The surface that the binder covered on its target, a response regulator transcription factor from Nitrosarchaeum sp., consisted of one face of a helix near the N-terminus, a proline-bearing loop near the C-terminus, and the start of the helix after that loop. Hydrophobic side chains filled its middle, with polar and acidic ones around the rim. The binder, a helical miniprotein of 86 residues, laid its first helix across this patch and reached the edge with its second.

The target sequence, possibly a single domain of the protein, was: MKILVIDDNKSINDMVCSYLNSEGHDVIGVNNGRSGLQMIKQKKFDLIILDLAMPDFSGNDIIDDLSQHELMKDNKIIVLTASEISVSEEDAIIKKGVKLLLRKPINPDELIMHVSSLNTKYAD

The starting binder was: QPPPNLSRRERRRLRRRERRRRQRAKLMLRLRFYKFLYEQYMALLREAIASGASPREIRAIARKAAEAKAKAEEYRRRYERFLRSN

Predicted starting complex, target first:
């Protein structure tokens, strides 16, 4: 799959990209929300892995922009989230069309299981 | 990609070497990822202790750290065996 990873933490971003690339995916990482949104609009990705907690332009800002422009249906998104997000906040994100949320710290076996399950042929 | 004009045997050898390189990278990255996961849980554990979290919360985080450490050790052993398995 062609995968975009959007996370401002360079250590996390590099680790996830390297790992998914070693599993046979074509992976691009970006380290801020503005660049992430621009990449989503300029290129076609099979999957987007999106951190919420980014400075200046958050993962929620990306989701809101995609929702306002009716682009959520064209983009498969896994959200990575810290444990402090509430149940109501999680539900709101899912209602906007995010496929699932994963809690940090990121478990690699869990990550690859979910990435594999979102191969487009299975979902549709 | 193999260079042009290689024999069939030479092309198979290059493909085997590339598959081995990819497998080595997979094991190393799983090892590094689980070590990173362990460090993240240890940071959460230190924060929980400093903030006066309940013993139940502290034990839960410590167990997650121990699980990540055990996984890292498992992949360390697999990686070392792989390196010796020419």
């Amino acid at each position: 799959m062609k995968i975009l990873v959007i996370d401002d933490n360079k250590s996390i971003n590099d680790m996830v990209c390297s790992y998914l690339n070693s599993e046979g995916h074509d992976v691009i990482g970006v380290n801020n929300g503005r660049s992430g949104l621009q990449m989503i609009k300029q290129k076609k990705f099979d999957l987007i892995i999106l951190d919420l907690a980014m400075p200046d332009f958050s993962g929620n800002d990306i989701i809101d922009d995609l929702s306002q422009h009716e682009l959520m249906k064209d983009n498969k998104i896994i959200v990575l989230t810290a444990s402090e997000i509430s149940v109501s906040e999680e539900d709101a994100i899912i209602k906007k069309g995010v496929k699932l949320l994963l809690r940090k710290p990121i478990n690699p076996d869990e990550l690859i299981m979910h990435v594999s399950s979102l191969n487009t042929k299975y979902a549709d | 990609q193999p260079p042009p004009n290689l024999s069939r045997r030479e092309r198979r050898r290059l493909r085997r070497r590339e598959r081995r390189r990819r497998q080595r990278a997979k094991l190393m990255l799983r090892l590094r990822f689980y070590k990173f996961l362990y460090e993240q849980y240890m940071a959460l554990l230190r924060e929980a202790i400093a903030s006066g979290a309940s013993p139940r919360e502290i034990r839960a985080i410590a167990r997650k750290a121990a699980e990540a450490k055990a996984k890292a050790e498992e992949y360390r052993r697999r990686y070392e065996r792989f390196l010796r398995s020419n």

All structures and binding outcomes described here were computed, and none was measured. In each round a script mutated the working design, the best binder up to that point, and the variant was compared with it.

The first round made the mutation Y41K in the binder's first helix, where Tyr41 rested against the target's loop residue Pro105. By the model's reckoning, the variant was a far weaker binder, and it was dropped. It could not be placed on the target with confidence, so its contacts were unknown. Proline rings associate well with aromatic faces, and a flexible, charged lysine was probably a poor substitute.

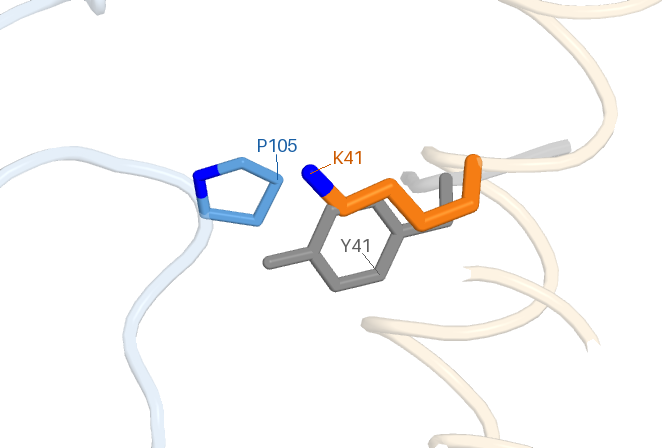
Y41K beside the target's Pro105, with the old side chain in gray, the new one in orange and target residues in blue. Throughout, dashed lines are the polar contacts of just the one model drawn; the description keeps to bonds found in a majority of the models.

Round two tested K26R, earlier in the same helix, where Lys26 lay against the target's Ser22 and Glu23. Predicted binding moved upward, and the variant became the working design. Arg26 kept the contact with Ser22 and formed a salt bridge with Glu23, although the binder's Arg30 lost a hydrogen bond to the target's Tyr19. Since the charge was unchanged, the benefit probably came from the reach and geometry of the guanidinium group, which pairs well with a carboxylate.

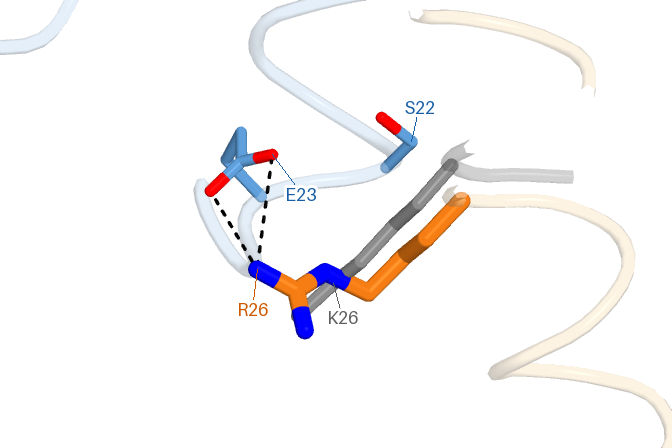
K26R with the target's Ser22 and Glu23.

In round three, L29M replaced a leucine that was then touching the target's Ser18 and Ser22. The result was a predicted gain in affinity, and Met29 was carried forward. It held both serines and also reached the target's Tyr19, while the binder's Leu37 lost touch with Asn107 in the target loop. The longer, unbranched side chain seemed better able to follow the helix surface to the aromatic ring.

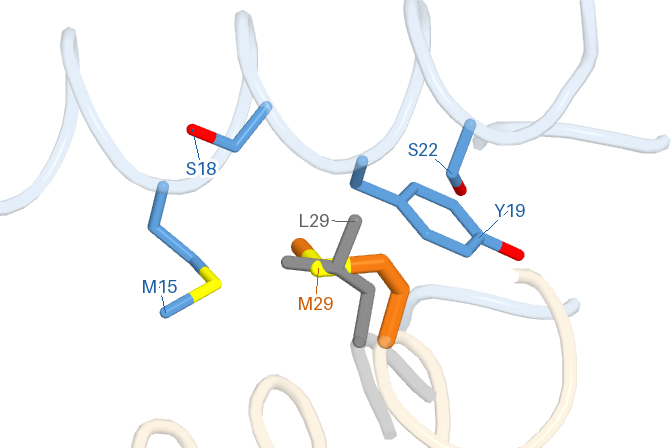
L29M among the target's Met15, Ser18, Tyr19 and Ser22.

Round four introduced Q40E at a glutamine that leaned on the target's Pro105. The model judged the variant about as good a binder as the working design, which stayed unchanged. Glu40 made the same contact, suggesting that the shape shared by the two side chains mattered more here than charge. The binder's Arg30 lost its salt bridge to the target's Asp109 without evident cost.

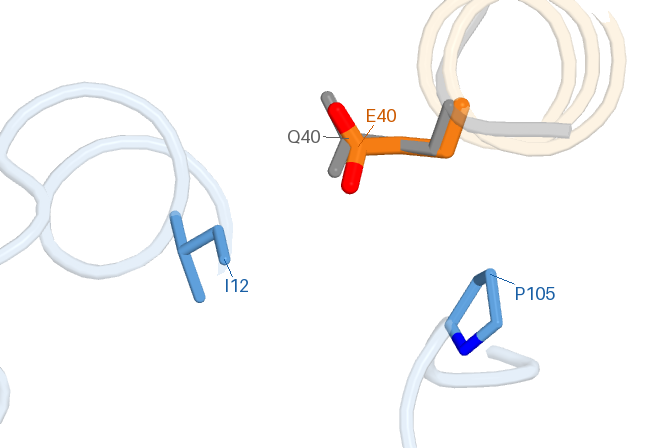
Q40E near the target's Ile12 and Pro105.

Round five, R26Y, exchanged the arginine paired with the target's Glu23 for tyrosine. The direction of predicted binding was downward, and Arg26 was retained. Tyr26 only grazed Glu23, and the binder's Arg30 also lost its bridge to that glutamate, though it regained the hydrogen bond to Tyr19. The binder's Phe33 and Tyr34 slipped from the target's Val16 and Asn107, respectively. Leaving the acidic rim short of positive partners was the likely cause.

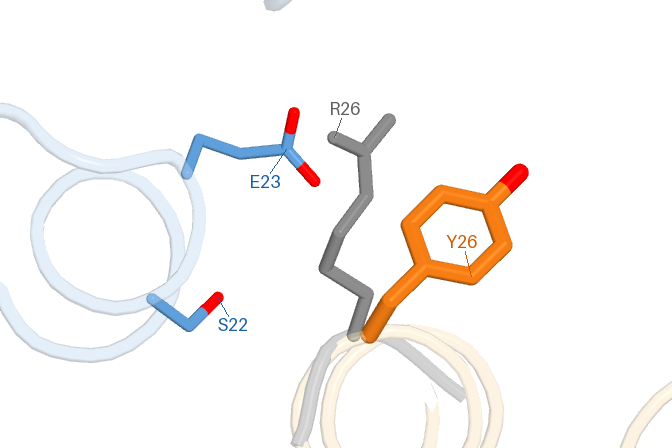
R26Y with the target's Ser22 and Glu23.

Round six made R16A, at a first-helix position with no lasting contact with the target. Predicted affinity stood at parity, and the mutation was not adopted. Ala16 was equally uninvolved, as suited a position outside the binding face.

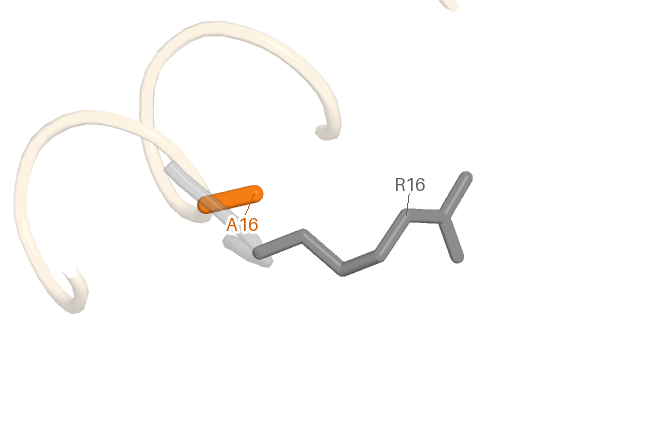
R16A, with no target residue close enough to be drawn.

Round seven combined R30Q, F36H and Q40N. The binder's Arg30 had formed salt bridges with the target's Glu23 and Asp109, Phe36 had covered Ser11, Ile12 and Met15, and Gln40 had met Pro105. By the model's reckoning, this was a much weaker binder, and it was discarded. No reliable arrangement of the complex emerged. Removing a charge, making a hydrophobic contact more polar and shortening a side chain could each have contributed, but their effects could not be separated.

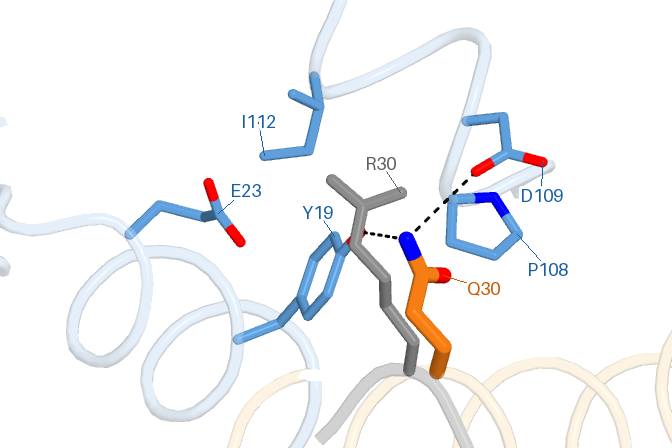
R30Q near the target's Tyr19, Glu23, Pro108, Asp109 and Ile112.

In round eight, A60Y placed a large ring on the second helix, where Ala60 did not engage the target. Predicted binding moved in neither direction, and the working design stood. Tyr60 found no partner either, presumably because it lay too far from the interface.

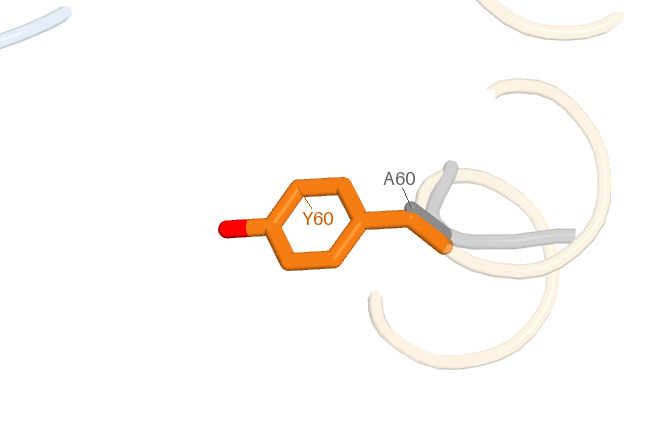
A60Y, with no target residue within drawing range.

Round nine brought together A25R, R32K and Y41W. The binder's Ala25 had only brushed the target's Ser22, Arg32 had lightly touched Met15, and Tyr41 had rested on Pro105. The variant showed a predicted gain in affinity, and all three mutations entered the working design. Arg25 donated a hydrogen bond to the target's Asn21 and lay along Ser22, Lys32 remained marginal, and Trp41 kept an aromatic face on Pro105. Both the new polar contact and the broader ring were plausible contributors, but neither was tested alone.

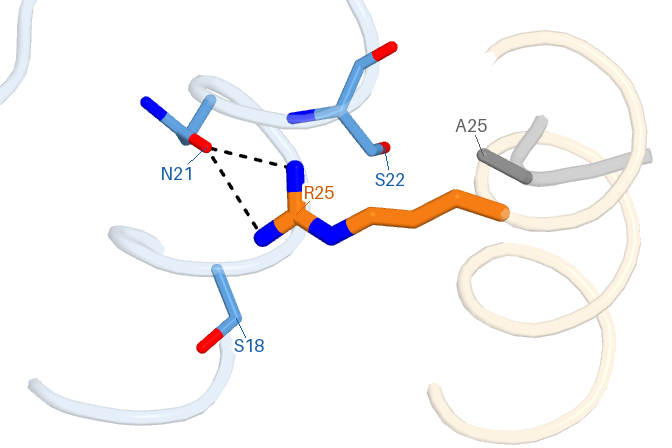
A25R with the target's Ser18, Asn21 and Ser22.

Round ten tested Y75N on the second helix, where Tyr75 made glancing contact with the target's Asp109. The model rated the variant on a level with the working design, and it was set aside. Asn75 had no persistent partner, and salt bridges from the binder's Arg30 to Glu23 and from its Lys71 to Asp109 disappeared. These exposed ion pairs apparently were not all essential.

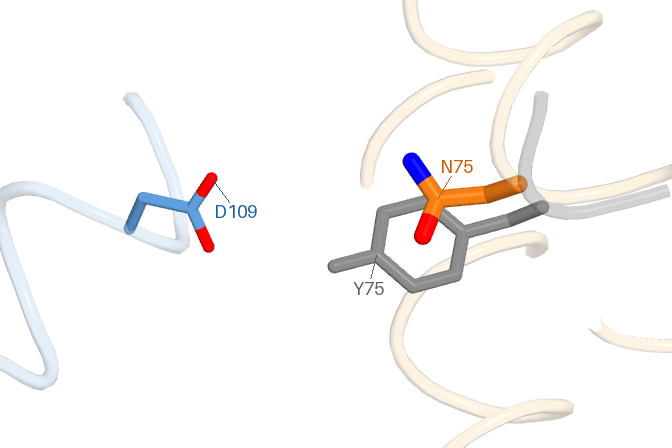
Y75N beside the target's Asp109.

In round eleven, F36V shrank the side chain that spanned the target's Ser11, Ile12 and Met15. Predicted binding went down, so Phe36 stayed. Valine reached only Met15. Hydrophobicity alone seemed insufficient here, where the breadth of the ring was needed to cover the start of the target helix.

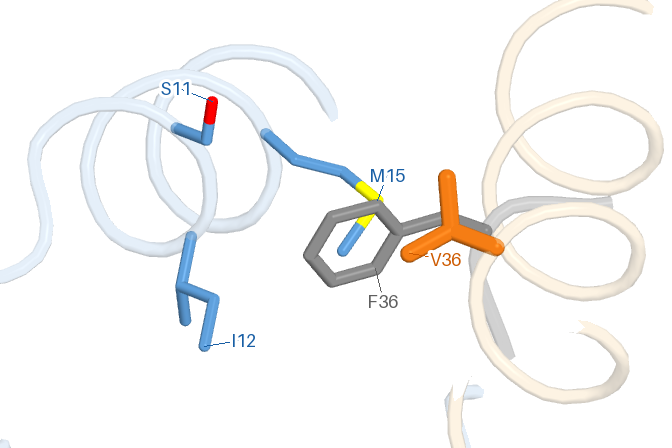
F36V with the target's Ser11, Ile12 and Met15.

Round twelve made Y34M. The binder's Tyr34 had hydrogen-bonded to the target's Asn107 and Asp109 while lying against Pro108 and Asp109. The predicted affinity was about unchanged, and the tyrosine was kept. Met34 preserved only the contact with Pro108. Meanwhile the binder's Tyr75 formed a hydrogen bond to Asp109 as Lys71 lost its bridge there. Covering the proline may have been the main role of position 34, or Tyr75 may have compensated for the missing bonds.

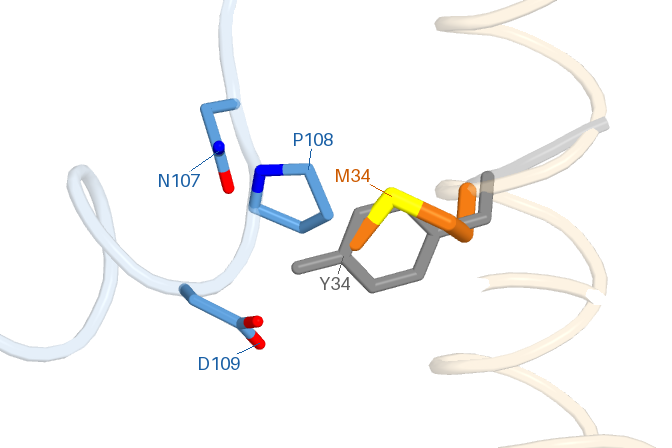
Y34M with the target's Asn107, Pro108 and Asp109.

Round thirteen joined R26Y, M29L and F33V. The binder's Arg26 had paired with the target's Glu23, Met29 had lain over Ser18, Tyr19 and Ser22, and Phe33 had nestled among Met15, Val16, Tyr19, Ile106 and Pro108. By the model's reckoning, the variant bound far more weakly, and it was rejected. Tyr26 scarcely met Glu23, Leu29 held only Ser18, and Val33 fell short of Val16 and Ile106. The binder's Arg25 also let go of Asn21 and Ser22. Tyr26 and Leu29 had each fared worse in single comparisons, so the loss could not be assigned to the valine alone.

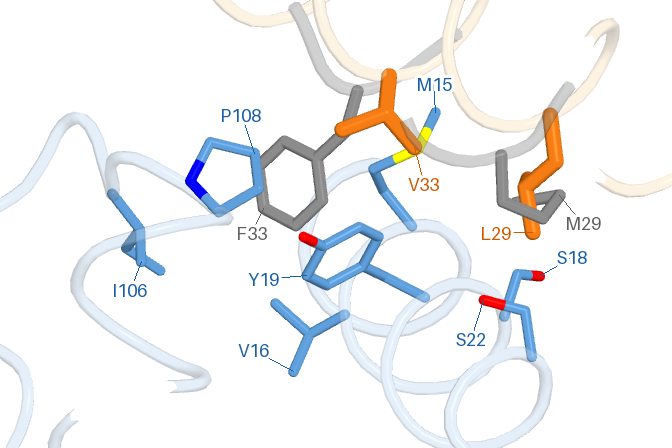
F33V and M29L with the target's Met15, Val16, Ser18, Tyr19, Ser22, Ile106 and Pro108.

Round fourteen combined F33Y, Y34R and L37F. The binder's Phe33 had occupied the hydrophobic center, Tyr34 had bonded to the target's Asn107 and Asp109, and Leu37 had touched Pro105. Predicted binding showed no clear shift, and none of the mutations was kept. Tyr33 stayed in the center and hydrogen-bonded to the backbone of the target's Ile106, Arg34 covered Pro108 and formed a salt bridge with Asp109, and Phe37 spread along the loop from Pro105 to Pro108. Against this, the binder's Met29 lost Tyr19 and its Lys71 lost Asp109, so gains and losses may have cancelled.

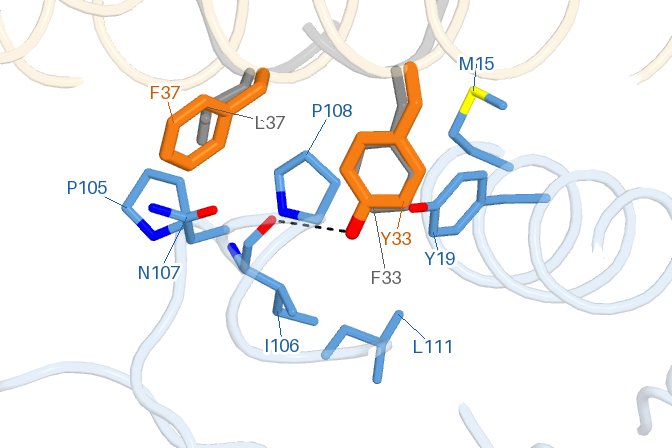
F33Y and L37F with the target's Met15, Tyr19, Pro105 through Pro108, and Leu111.

Round fifteen applied R25Y, R26M and R30L to the binder's arginines, of which Arg25 had bonded to the target's Asn21 and the others had paired with Glu23. The model predicted a loss of affinity, and the arginines remained. Tyr25 touched Ser22 without the hydrogen bond, Met26 merely skimmed Ser22 and Glu23, and Leu30 settled against Tyr19 and Pro108. The new hydrophobic contacts apparently did not make up for stripping the polar rim of its partners.

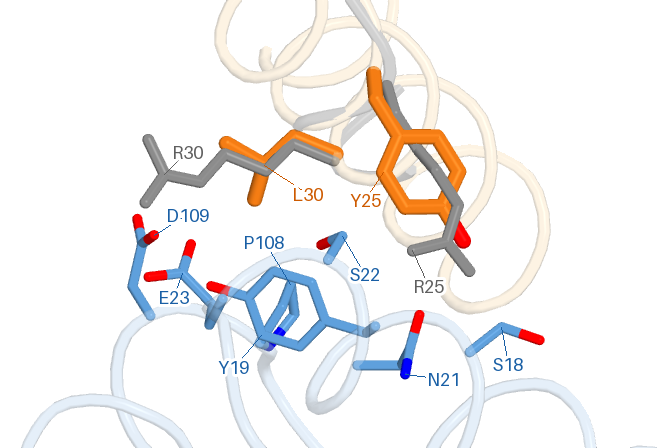
R30L and R25Y with the target's Ser18, Tyr19, Asn21, Ser22, Glu23, Pro108 and Asp109.

Round sixteen made Y34A, L44N and K71M. The binder's Tyr34 had engaged the target's Asn107, Pro108 and Asp109, Leu44 had rested on Pro105, and Lys71 had paired with Asp109. The model found a much weaker binder, which was not carried forward. Ala34 and Asn44 no longer held the target, Met71 lay along Pro105, Ile106 and Asn107, and the binder's Arg25 came away from Asn21 and Ser22. The binder appeared to have shifted, perhaps because it had lost nonpolar contacts with both prolines, though no single mutation could be blamed.

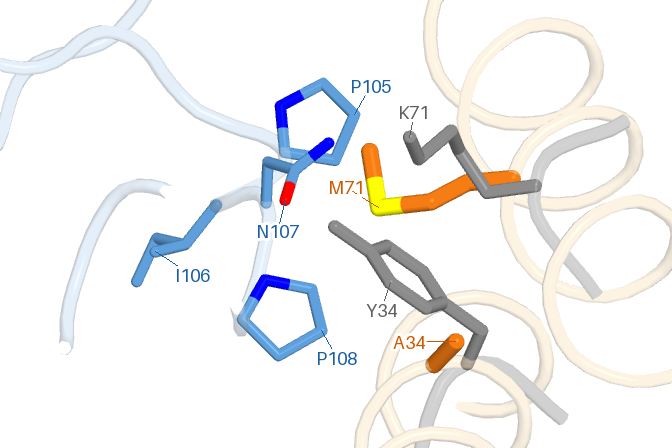
K71M and Y34A with the target's Pro105 through Pro108, the old binder being laid onto the new pose.

In round seventeen, F33T replaced the ring seated among the target's Met15, Val16, Tyr19, Ile106 and Pro108. The direction of predicted binding was downward, and Phe33 was retained. Like valine before it, threonine missed Val16 and Ile106, and the binder's Met29 lost Tyr19. A short side chain probably left this hollow underfilled, whereas tyrosine had been able to span it.

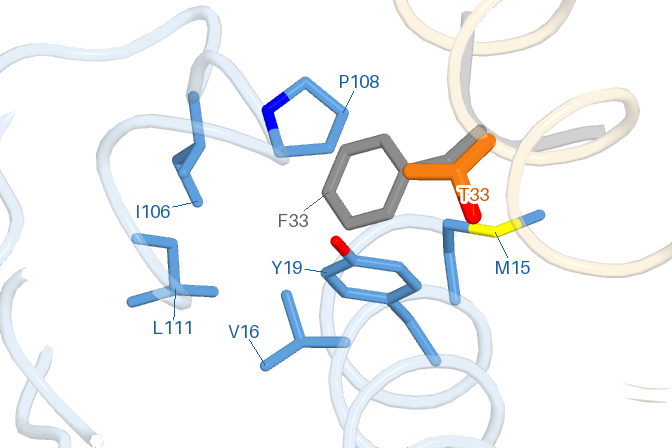
F33T among the target's Met15, Val16, Tyr19, Ile106, Pro108 and Leu111.

Round eighteen tested L44V, where the binder's Leu44 lay against the target's Pro105. The prediction was parity in affinity, and the leucine stayed. Val44 still reached the proline, which Asn44 had not, suggesting that a smaller nonpolar group sufficed at this end of the interface.

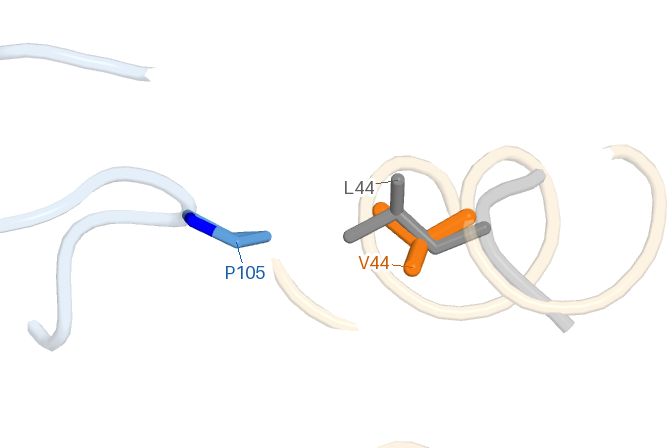
L44V beside the target's Pro105.

The best design overall was the one from round nine, carrying A25R, K26R, L29M, R32K and Y41W. It was predicted to bind far better than the starting design, and its interface was modelled with confidence.

Its sequence was: QPPPNLSRRERRRLRRRERRRRQRRRLMMRLKFYKFLYEQWMALLREAIASGASPREIRAIARKAAEAKAKAEEYRRRYERFLRSN

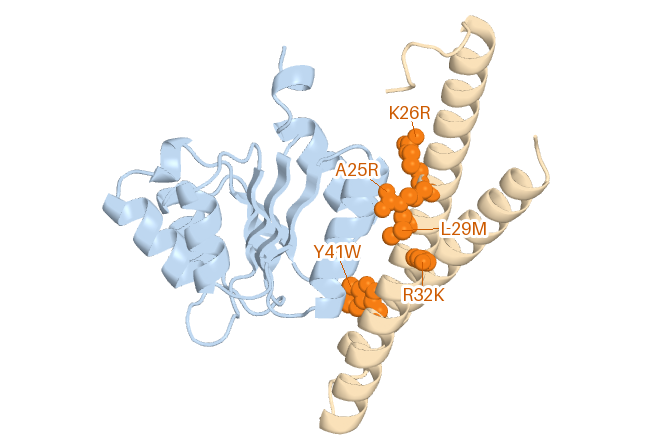
The whole final complex, with the target in pale blue, the binder in pale orange and side chains that differ from the start as orange spheres.

Taken together, the predictions favored large hydrophobic side chains at the center of this surface. Binder position 33 called for an aromatic ring to fill the hollow between the target's Met15, Val16, Tyr19, Ile106 and Pro108, and position 36 for phenylalanine to cover Ser11, Ile12 and Met15. Methionine was preferred to leucine at 29, beside the target's Tyr19. The target's Pro105 was best served by an aromatic residue at binder position 41, with nonpolar support from 37 and 44, while position 34 seemed to need enough length to cover Pro108 more than it needed a hydroxyl.

At the rim, the predictions favored arginine at binder position 26, facing the target's Glu23. Arginines at 25, near Asn21, and at 30, between Glu23 and Asp109, also appeared useful, though they were changed only in combination. Positions 16, 40, 60 and 75 tolerated the substitutions tried. The changes to avoid were lysine at 41, short side chains at 33 or 36, and uncharged replacements for the arginines facing Glu23.